The target is a bacterial DUF4920 domain-containing protein.

Target sequence: MKGFNILLVFLFGFFSCFAQKDSKILPSKDTNSGTYYGEEFTVDAVDLEKEVWQKYTSMAISDSLHVQFKTKVKEVCKVKGCWMIVELPEGEQAMVRFKNYGFFMPSDISEKEVVLNGLAFVEEMSVEDQKHYAKDASKSADEIAKILTPKRTFSFEASGVLVPN

Starting minibinder: MTDEEVYELLEAKMSQLRKVLDRLRIVRSFPEYPPEKVARAYERAEELYDQVRALHAEIARRKAAQ

In silico complex, binder last:
């Protein structure tokens, strides 16, 4: 019986921490080896893209939820890593910004998997703003005329980011 | 500058940086957005980033001197 051996797993479901209370057993560097940017945090209860997407699609504008979110980096701002874009299901993306702009990401982490610790939230772009940017982008009058409703955009404010080795 | 003035300036610069970054996020979804406008927004973001970083460092320096 792995992890349970002699002591009968009374700890069953108590769950993931089965082996016991092994609360403080997270060896900081070995089990979560990698580089922390921003505030260091303990990795636990991590949501994957599908789980965070369910939360995003059920949120109201201006709501926020604290989560740890494991995802793949799609793009990093070439201006010293001031923001990054991460993957969501359905071809969607979330824009990550950093709390108080107190830390930034290296620009060479595109396509790497990361763990974000922070606040997931949804923003809204008005019809007026959408049309303004579409006009600046030389979209046709027909394309602009199809813009009829506000657009939801998905955002994340990271207090910390783990980039695994 | 007083400590309060440094914090107020930092807050103002962070607000400006957020606005420029929000615009960059929006315009990335338009592949044909005028590239010169994008370039100017990147330049402004870099300037604000440097200013914010310097103000964070100044605040840290003042706290260490207390």
């Amino acid at each position: 019986m792995k992890g349970f051996n002699i002591l009968l797993v009374f700890l069953f479901g108590f769950f993931s921490c089965f082996a016991q209370k092994d609360s403080k057993i997270l060896p900081s560097k070995d089990t979560n080896s990698g580089t922390y940017y921003g505030e260091e945090f303990t990795v636990d209860a991590v949501d994957l893209e599908k789980e965070v997407w369910q939360k995003y699609t059920s949120m109201a504008i201006s709501d926020s939820l604290h989560v740890q979110f494991k995802t793949k980096v799609k793009e990093v701002c070439k201006v010293k890593g001031c923001w990054m874009i991460v993957e969501l299901p359905e071809g969607e993306q979330a824009m990550v910004r950093f709390k108080n702009y107190g830390f930034f990401m290296p620009s060479d982490i595109s396509e790497k998997e990361v763990v974000l610790n922070g606040l997931a939230f949804v923003e809204e772009m008005s019809v007026e703003d959408q049309k303004h940017y579409a006009k600046d982008a030389s979209k046709s009058a027909d394309e602009i005329a199809k813009i009829l409703t506000p657009k939801r955009t998905f955002s994340f404010e990271a207090s910390g980011v783990l980039v695994p080795n | 500058m007083t400590d309060e003035e440094v914090y107020e300036l930092l807050e103002a610069k962070m607000s400006q940086l957020r606005k420029v970054l929000d615009r960059l996020r929006i315009v990335r979804s338009f592949p044909e957005y005028p590239p010169e406008k994008v370039a100017r927004a990147y330049e402004r973001a870099e300037e604000l980033y440097d200013q914010v970083r310097a103000l964070h460092a100044e605040i840290a320096r003042r706290k260490a001197a207390q």

The structures and binding effects here are computed rather than measured, and may be mistaken.

The starting design serves as the template, the sequence from which a mutant is made and against which it is judged. The first mutant is D50P, in binder helix 2, where D50 forms a salt bridge with target K80. Compared with the template, D50P produces equivalent predicted binding. Proline makes no lasting contact, while new polar contacts appear elsewhere, including a salt bridge from binder E32 to target K139. These may offset the loss, or the original bridge may matter little. D50 stays.

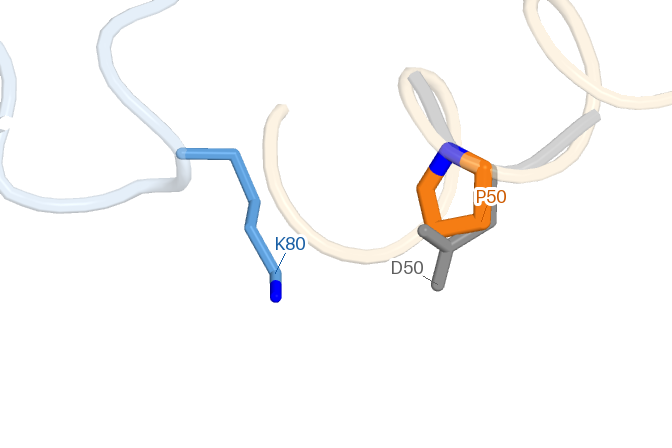
D50P beside target K80, with the old side chain in gray, the new one in orange and the target in blue. Only one of the repeated predictions is pictured each time, with dashes for its possible hydrogen bonds; the discussion ignores those that don't recur across predictions.

M14S shortens a helix 1 residue that rests against target N100 and Y101. Its computed effect on binding is negligible. Serine still reaches Y101 but not N100, which suggests that the extra length of methionine adds little here. The template is unchanged.

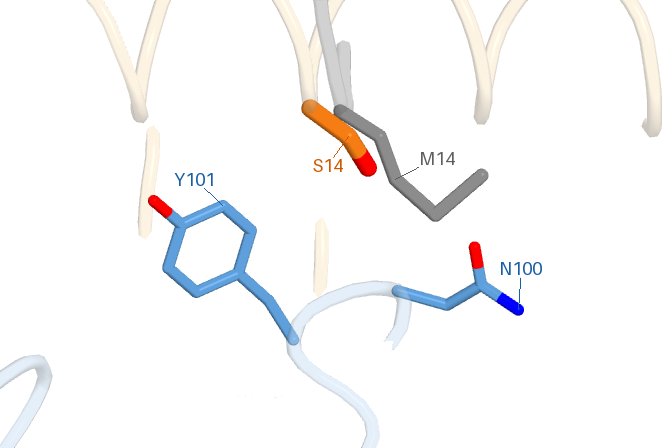
M14S with target N100 and Y101.

K37R exchanges one positive side chain for another in helix 2, where the lysine pairs with target D136. With K37R in place, predicted binding stays level. Arginine forms the same salt bridge, so either carrier of the charge seems to serve. K37 is retained.

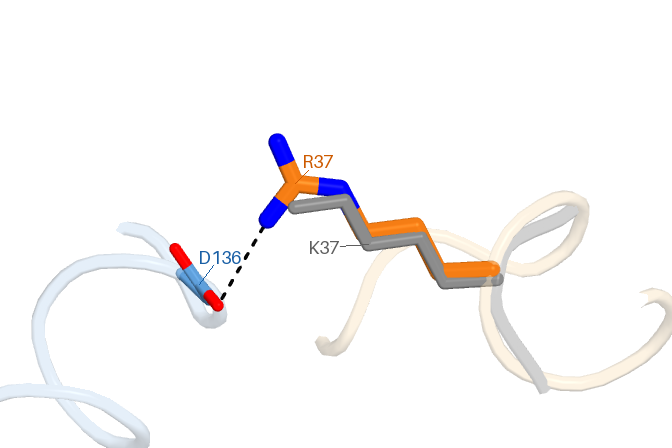
K37R with target D136.

R25V, in helix 1, replaces an arginine that lies against target M95, forms a salt bridge with E123 and hydrogen-bonds to T153. The mutant is expected to bind about as tightly as the template. Valine keeps only the M95 contact. Arginine's polar bonds may barely repay the cost of pulling its charge away from water. The swap is set aside.

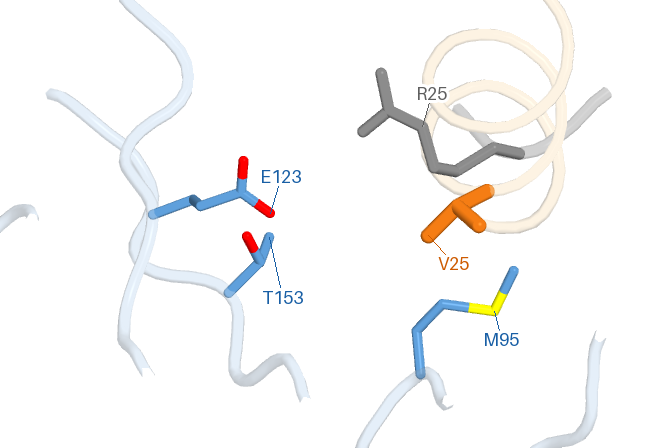
R25V with target M95, E123 and T153.

I26V trims one carbon from the neighboring binder residue, which touches target M125 and Y133. Predicted affinity after the swap is essentially unchanged. Valine reaches both partners, so the smaller branched side chain appears sufficient for this hydrophobic patch. The template keeps I26.

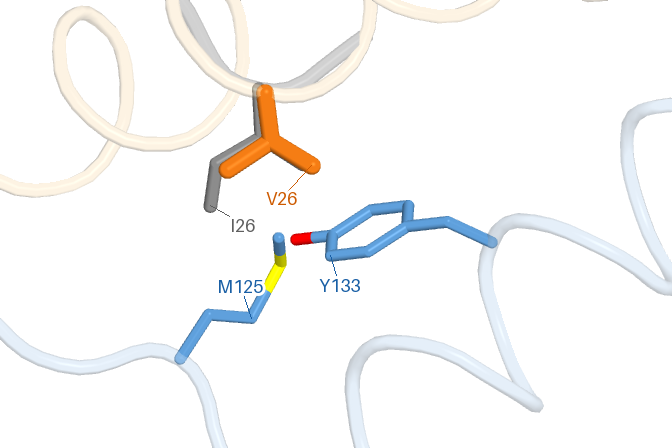
I26V with target M125 and Y133.

F30Y adds a hydroxyl to a ring in the binder's loop that sits against Y133, A134 and A137 on a target helix. Relative to the template, F30Y produces tighter modelled binding. Tyrosine preserves those contacts and also reaches target K139. The likely benefit is that the ring still covers the helix while its polar tip suits the surroundings of a lysine. This mutant becomes the template.

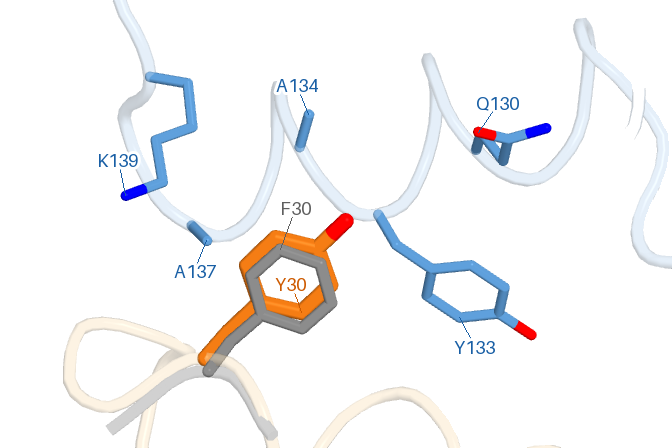
F30Y with target Q130, Y133, A134, A137 and K139, the old binder overlaid on the new pose.

L21N puts an amide in helix 1, in place of a leucine that contacts target C82, W83 and Y101. The predicted effect on binding is favorable. Asparagine gives up C82 and Y101, but both touches W83 and hydrogen-bonds to it, and binder R28 settles against target E75 and W83. A smaller, polar residue may fit beside the tryptophan more comfortably, even though it has fewer partners. L21N is carried forward.

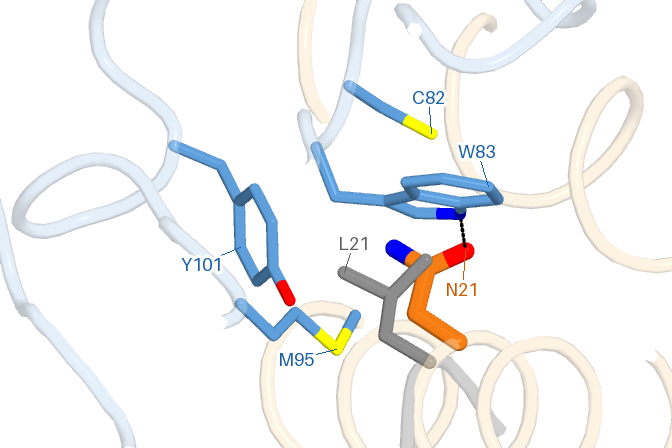
L21N with target C82, W83, M95 and Y101.

R28L/E46I replaces a charge on each binder helix with a hydrophobic side chain. R28 forms a salt bridge with target E75 and leans on W83, while E46 touches target V79. With both swaps in place, computed binding holds steady. L28 keeps W83 but loses E75, and I46 still meets V79. Nonpolar contact may be enough at these positions, although opposing effects could also be cancelling. Neither swap is kept.

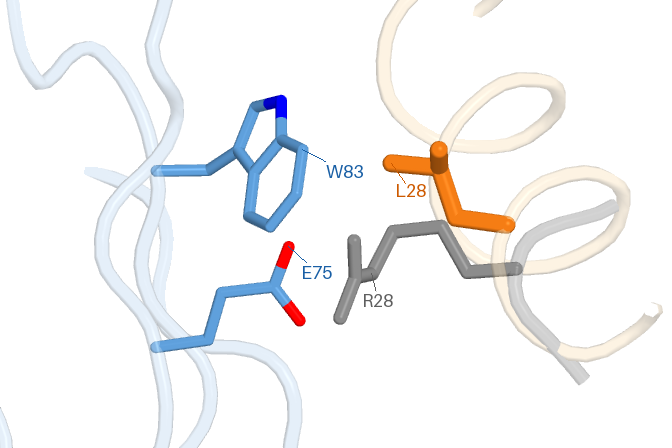
R28L with target E75 and W83.

Y49L/R53M alters successive turns of helix 2. Binder Y49 contacts target K80 and F104, and binder R53 touches F104 and hydrogen-bonds to the backbone of target G102. The pair is predicted to leave the binder holding the target more tightly. L49 adds target V79 and C82 to the old partners, while M53 stays on F104 without the hydrogen bond. Aliphatic side chains plausibly fit this largely nonpolar surface better, but neither swap can be credited alone. Both enter the template.

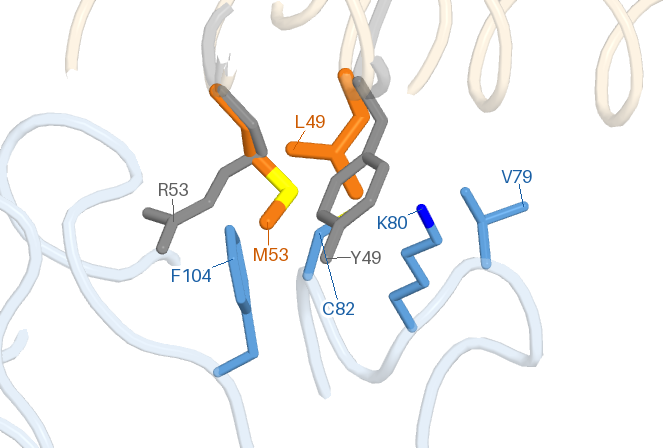
Y49L/R53M with target V79, K80, C82 and F104, the old binder overlaid on the new pose.

H56M lies farther along helix 2, where histidine touches target S23, I25 and N100 and hydrogen-bonds to S23 and the N100 backbone. Modelled affinity after H56M is reduced. Methionine only grazes target N100 and Y101, and the binder shifts on the target. The histidine ring can both donate and accept hydrogen bonds, and it probably locates this end of the helix in a way that methionine cannot. H56 stays.

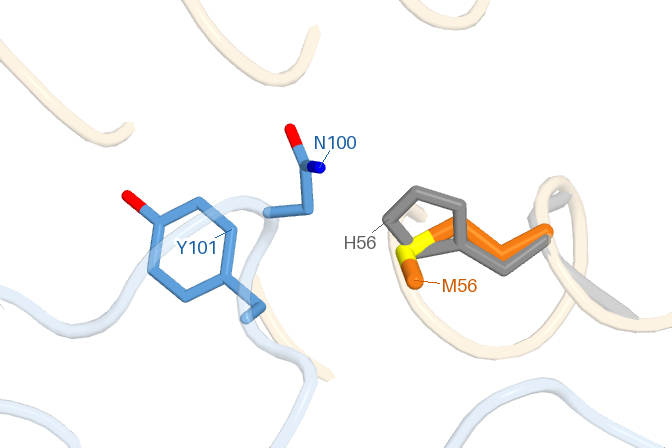
H56M with target N100 and Y101, the old binder overlaid on the new pose.

N21M puts a long hydrophobic side chain where the binder's asparagine hydrogen-bonds to target W83. Set against the template, N21M produces looser predicted binding. Methionine touches target C82 and W83 without that bond, and the salt bridge between binder D22 and target R97 disappears. Together with the leucine comparison, this suggests that nonpolar bulk is poorly suited to the site. The template keeps N21.

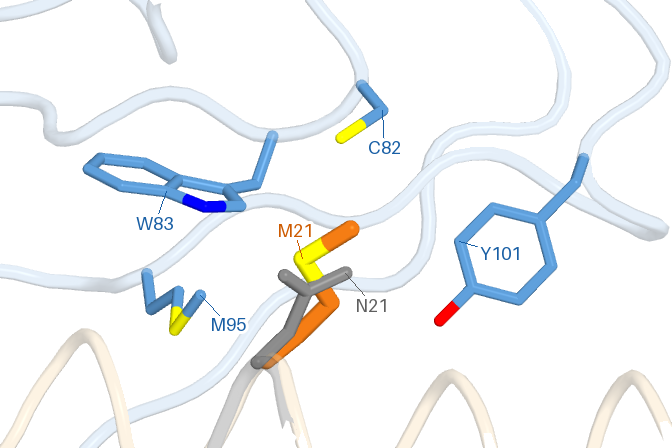
N21M with target C82, W83, M95 and Y101.

E8M changes a residue early in helix 1 that has no persistent contact with the target. The computed effect is neutral. Methionine finds no stable partner either, presumably because this position lies outside the interface. The swap is dropped.

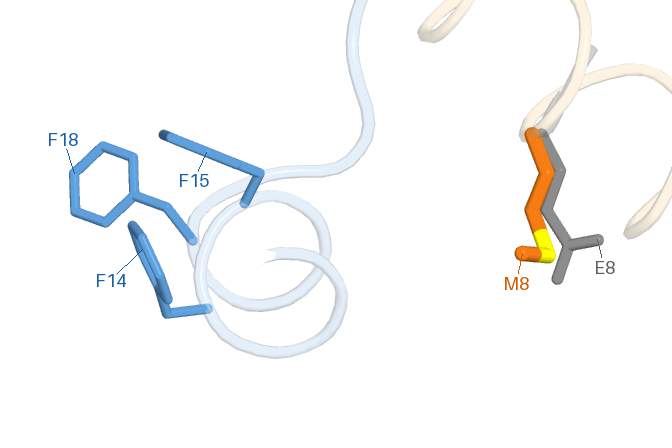
E8M with target F14, F15 and F18.

Y33L replaces a tyrosine in the binder's loop that lies against target Y133, D136 and A137 and hydrogen-bonds to D136. With Y33L in place, predicted binding falls. Leucine touches only D136, and binder K37 also loses its salt bridge to that residue. The tyrosine seems to do double duty, covering the target helix with its ring and holding the aspartate with its hydroxyl. Y33 is retained.

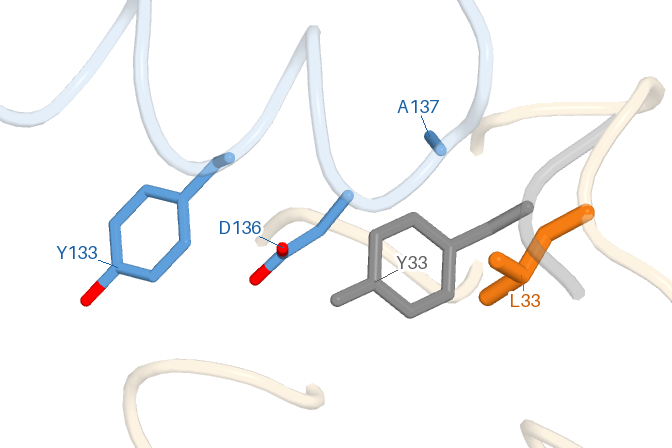
Y33L with target Y133, D136 and A137.

N21S substitutes a shorter polar residue for the asparagine bonded to target W83. This swap is expected to leave binding about as tight as before. Serine touches W83 but makes no hydrogen bond to it, so that bond is unlikely to be the whole reason asparagine outranks leucine and methionine. Modest size and polarity better account for all four residues. N21 remains in the template.

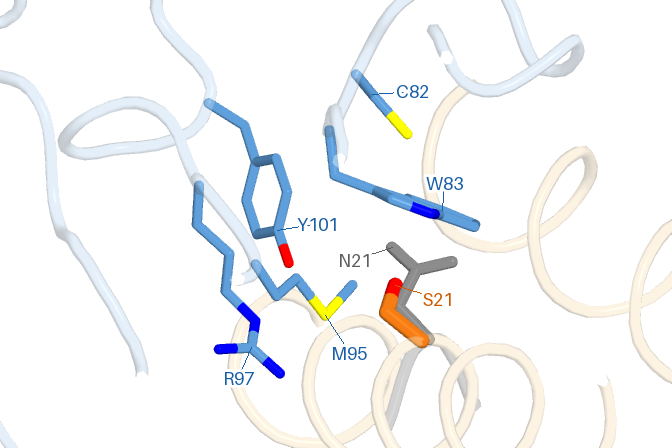
N21S with target C82, W83, M95, R97 and Y101.

R28Y/M53E changes both helices. Binder R28 contacts target E75, W83 and I85, with a salt bridge to E75, and binder M53 rests on target F104. Predicted affinity after these swaps is sharply reduced. Y28 trades the salt bridge for a hydrogen bond and loses W83, while E53 keeps F104 and pairs with target K80. A rigid ring at 28 or a charge beside the target's phenylalanine could be costly, but this mutant cannot separate them. Both swaps are discarded.

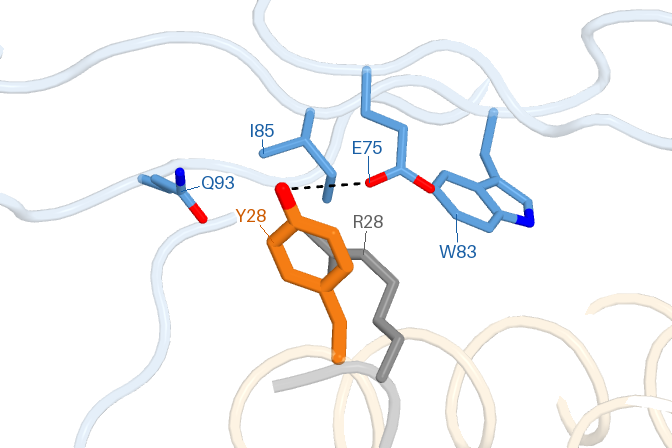
R28Y with target E75, W83, I85 and Q93.

R25M revisits an arginine in helix 1. In the current template it touches target M95 and T153, hydrogen-bonds to S155 and the F154 backbone, and sits near target R97. Compared with that template, R25M produces tighter computed binding. Methionine lies against target W83, I85, M95 and R97, and elsewhere binder L24 meets W83 and binder E11 pairs with target K21. Relief of charge repulsion may help, but valine also removed the charge, in an earlier template, without a gain. Methionine's longer nonpolar reach therefore probably matters. R25M joins the template.

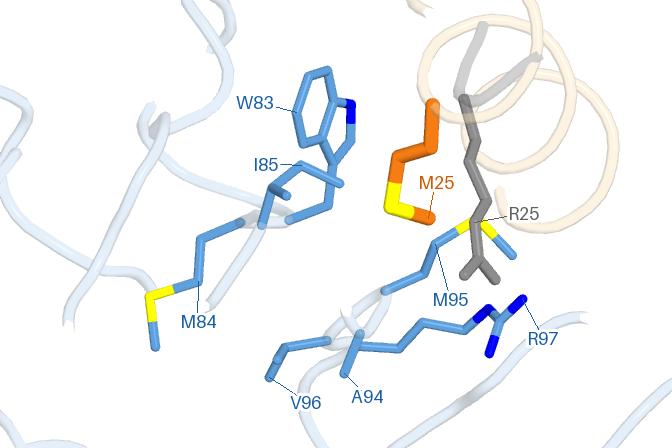
R25M with target W83, M84, I85, A94, M95, V96 and R97.

R23K/L24Y alters adjacent helix 1 residues, of which R23 touches target Y133 and L24 touches target W83. The predicted effect is strongly unfavorable. Both contacts survive, and Y24 adds a hydrogen bond to target E75. However, binder Y42 loses target K78 and W83, and binder E11 loses its salt bridge. The larger ring may disturb the fit around W83, though a contribution from R23K cannot be excluded. Neither swap is adopted.

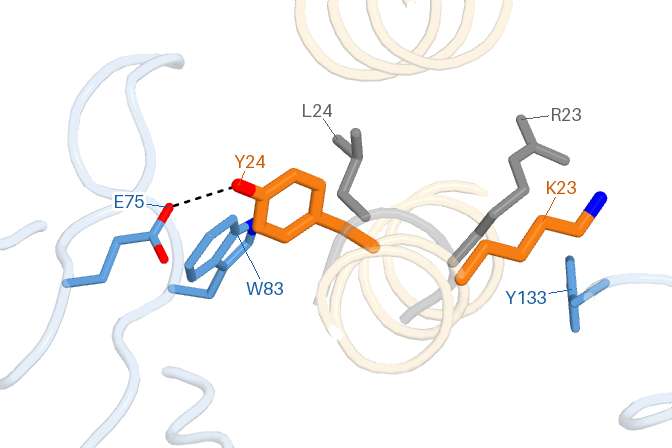
R23K/L24Y with target E75, W83 and Y133.

The best design of the series carries L21N/R25M/F30Y/Y49L/R53M. It ranks far above the start in predicted binding, and its interface is modelled with confidence.

Final sequence: MTDEEVYELLEAKMSQLRKVNDRLMIVRSYPEYPPEKVARAYERAEELLDQVMALHAEIARRKAAQ

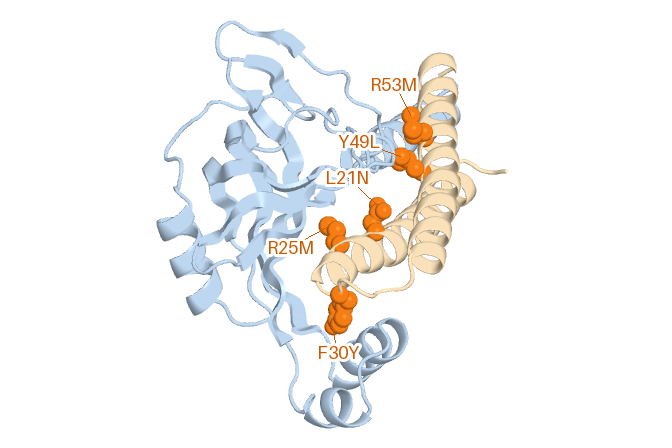
The whole final complex, with the target in pale blue, the binder in pale orange and the side chains that differ from the start as orange spheres.

The predictions favor a binder that engages three neighboring areas of this target. At the strands bearing target W83, I85 and M95, they favor a small polar residue at binder position 21, either asparagine or serine, and a long, flexible hydrophobic one at 25. Binder L24 and R28 complete the contact around W83, with R28 also pairing with target E75.

At the target helix bearing Y133, D136 and A137, the predictions favor tyrosines at binder positions 30 and 33. Beside them, isoleucine or valine serves at 26, and lysine or arginine at 37. At the target loops bearing K80, C82 and F104, the preferred combination is binder L49 with M53, while binder H56 supplies hydrogen bonds to target S23 and the N100 backbone. Binder positions 8, 14 and 50 tolerate the swaps tried there.

The models argue against leucine or methionine at 21, leucine at 33 and methionine at 56. The largest predicted losses come from R28Y/M53E and R23K/L24Y. Each brings a tyrosine next to target E75, which makes aromatic bulk there a reasonable thing to avoid, although neither pair isolates the cause.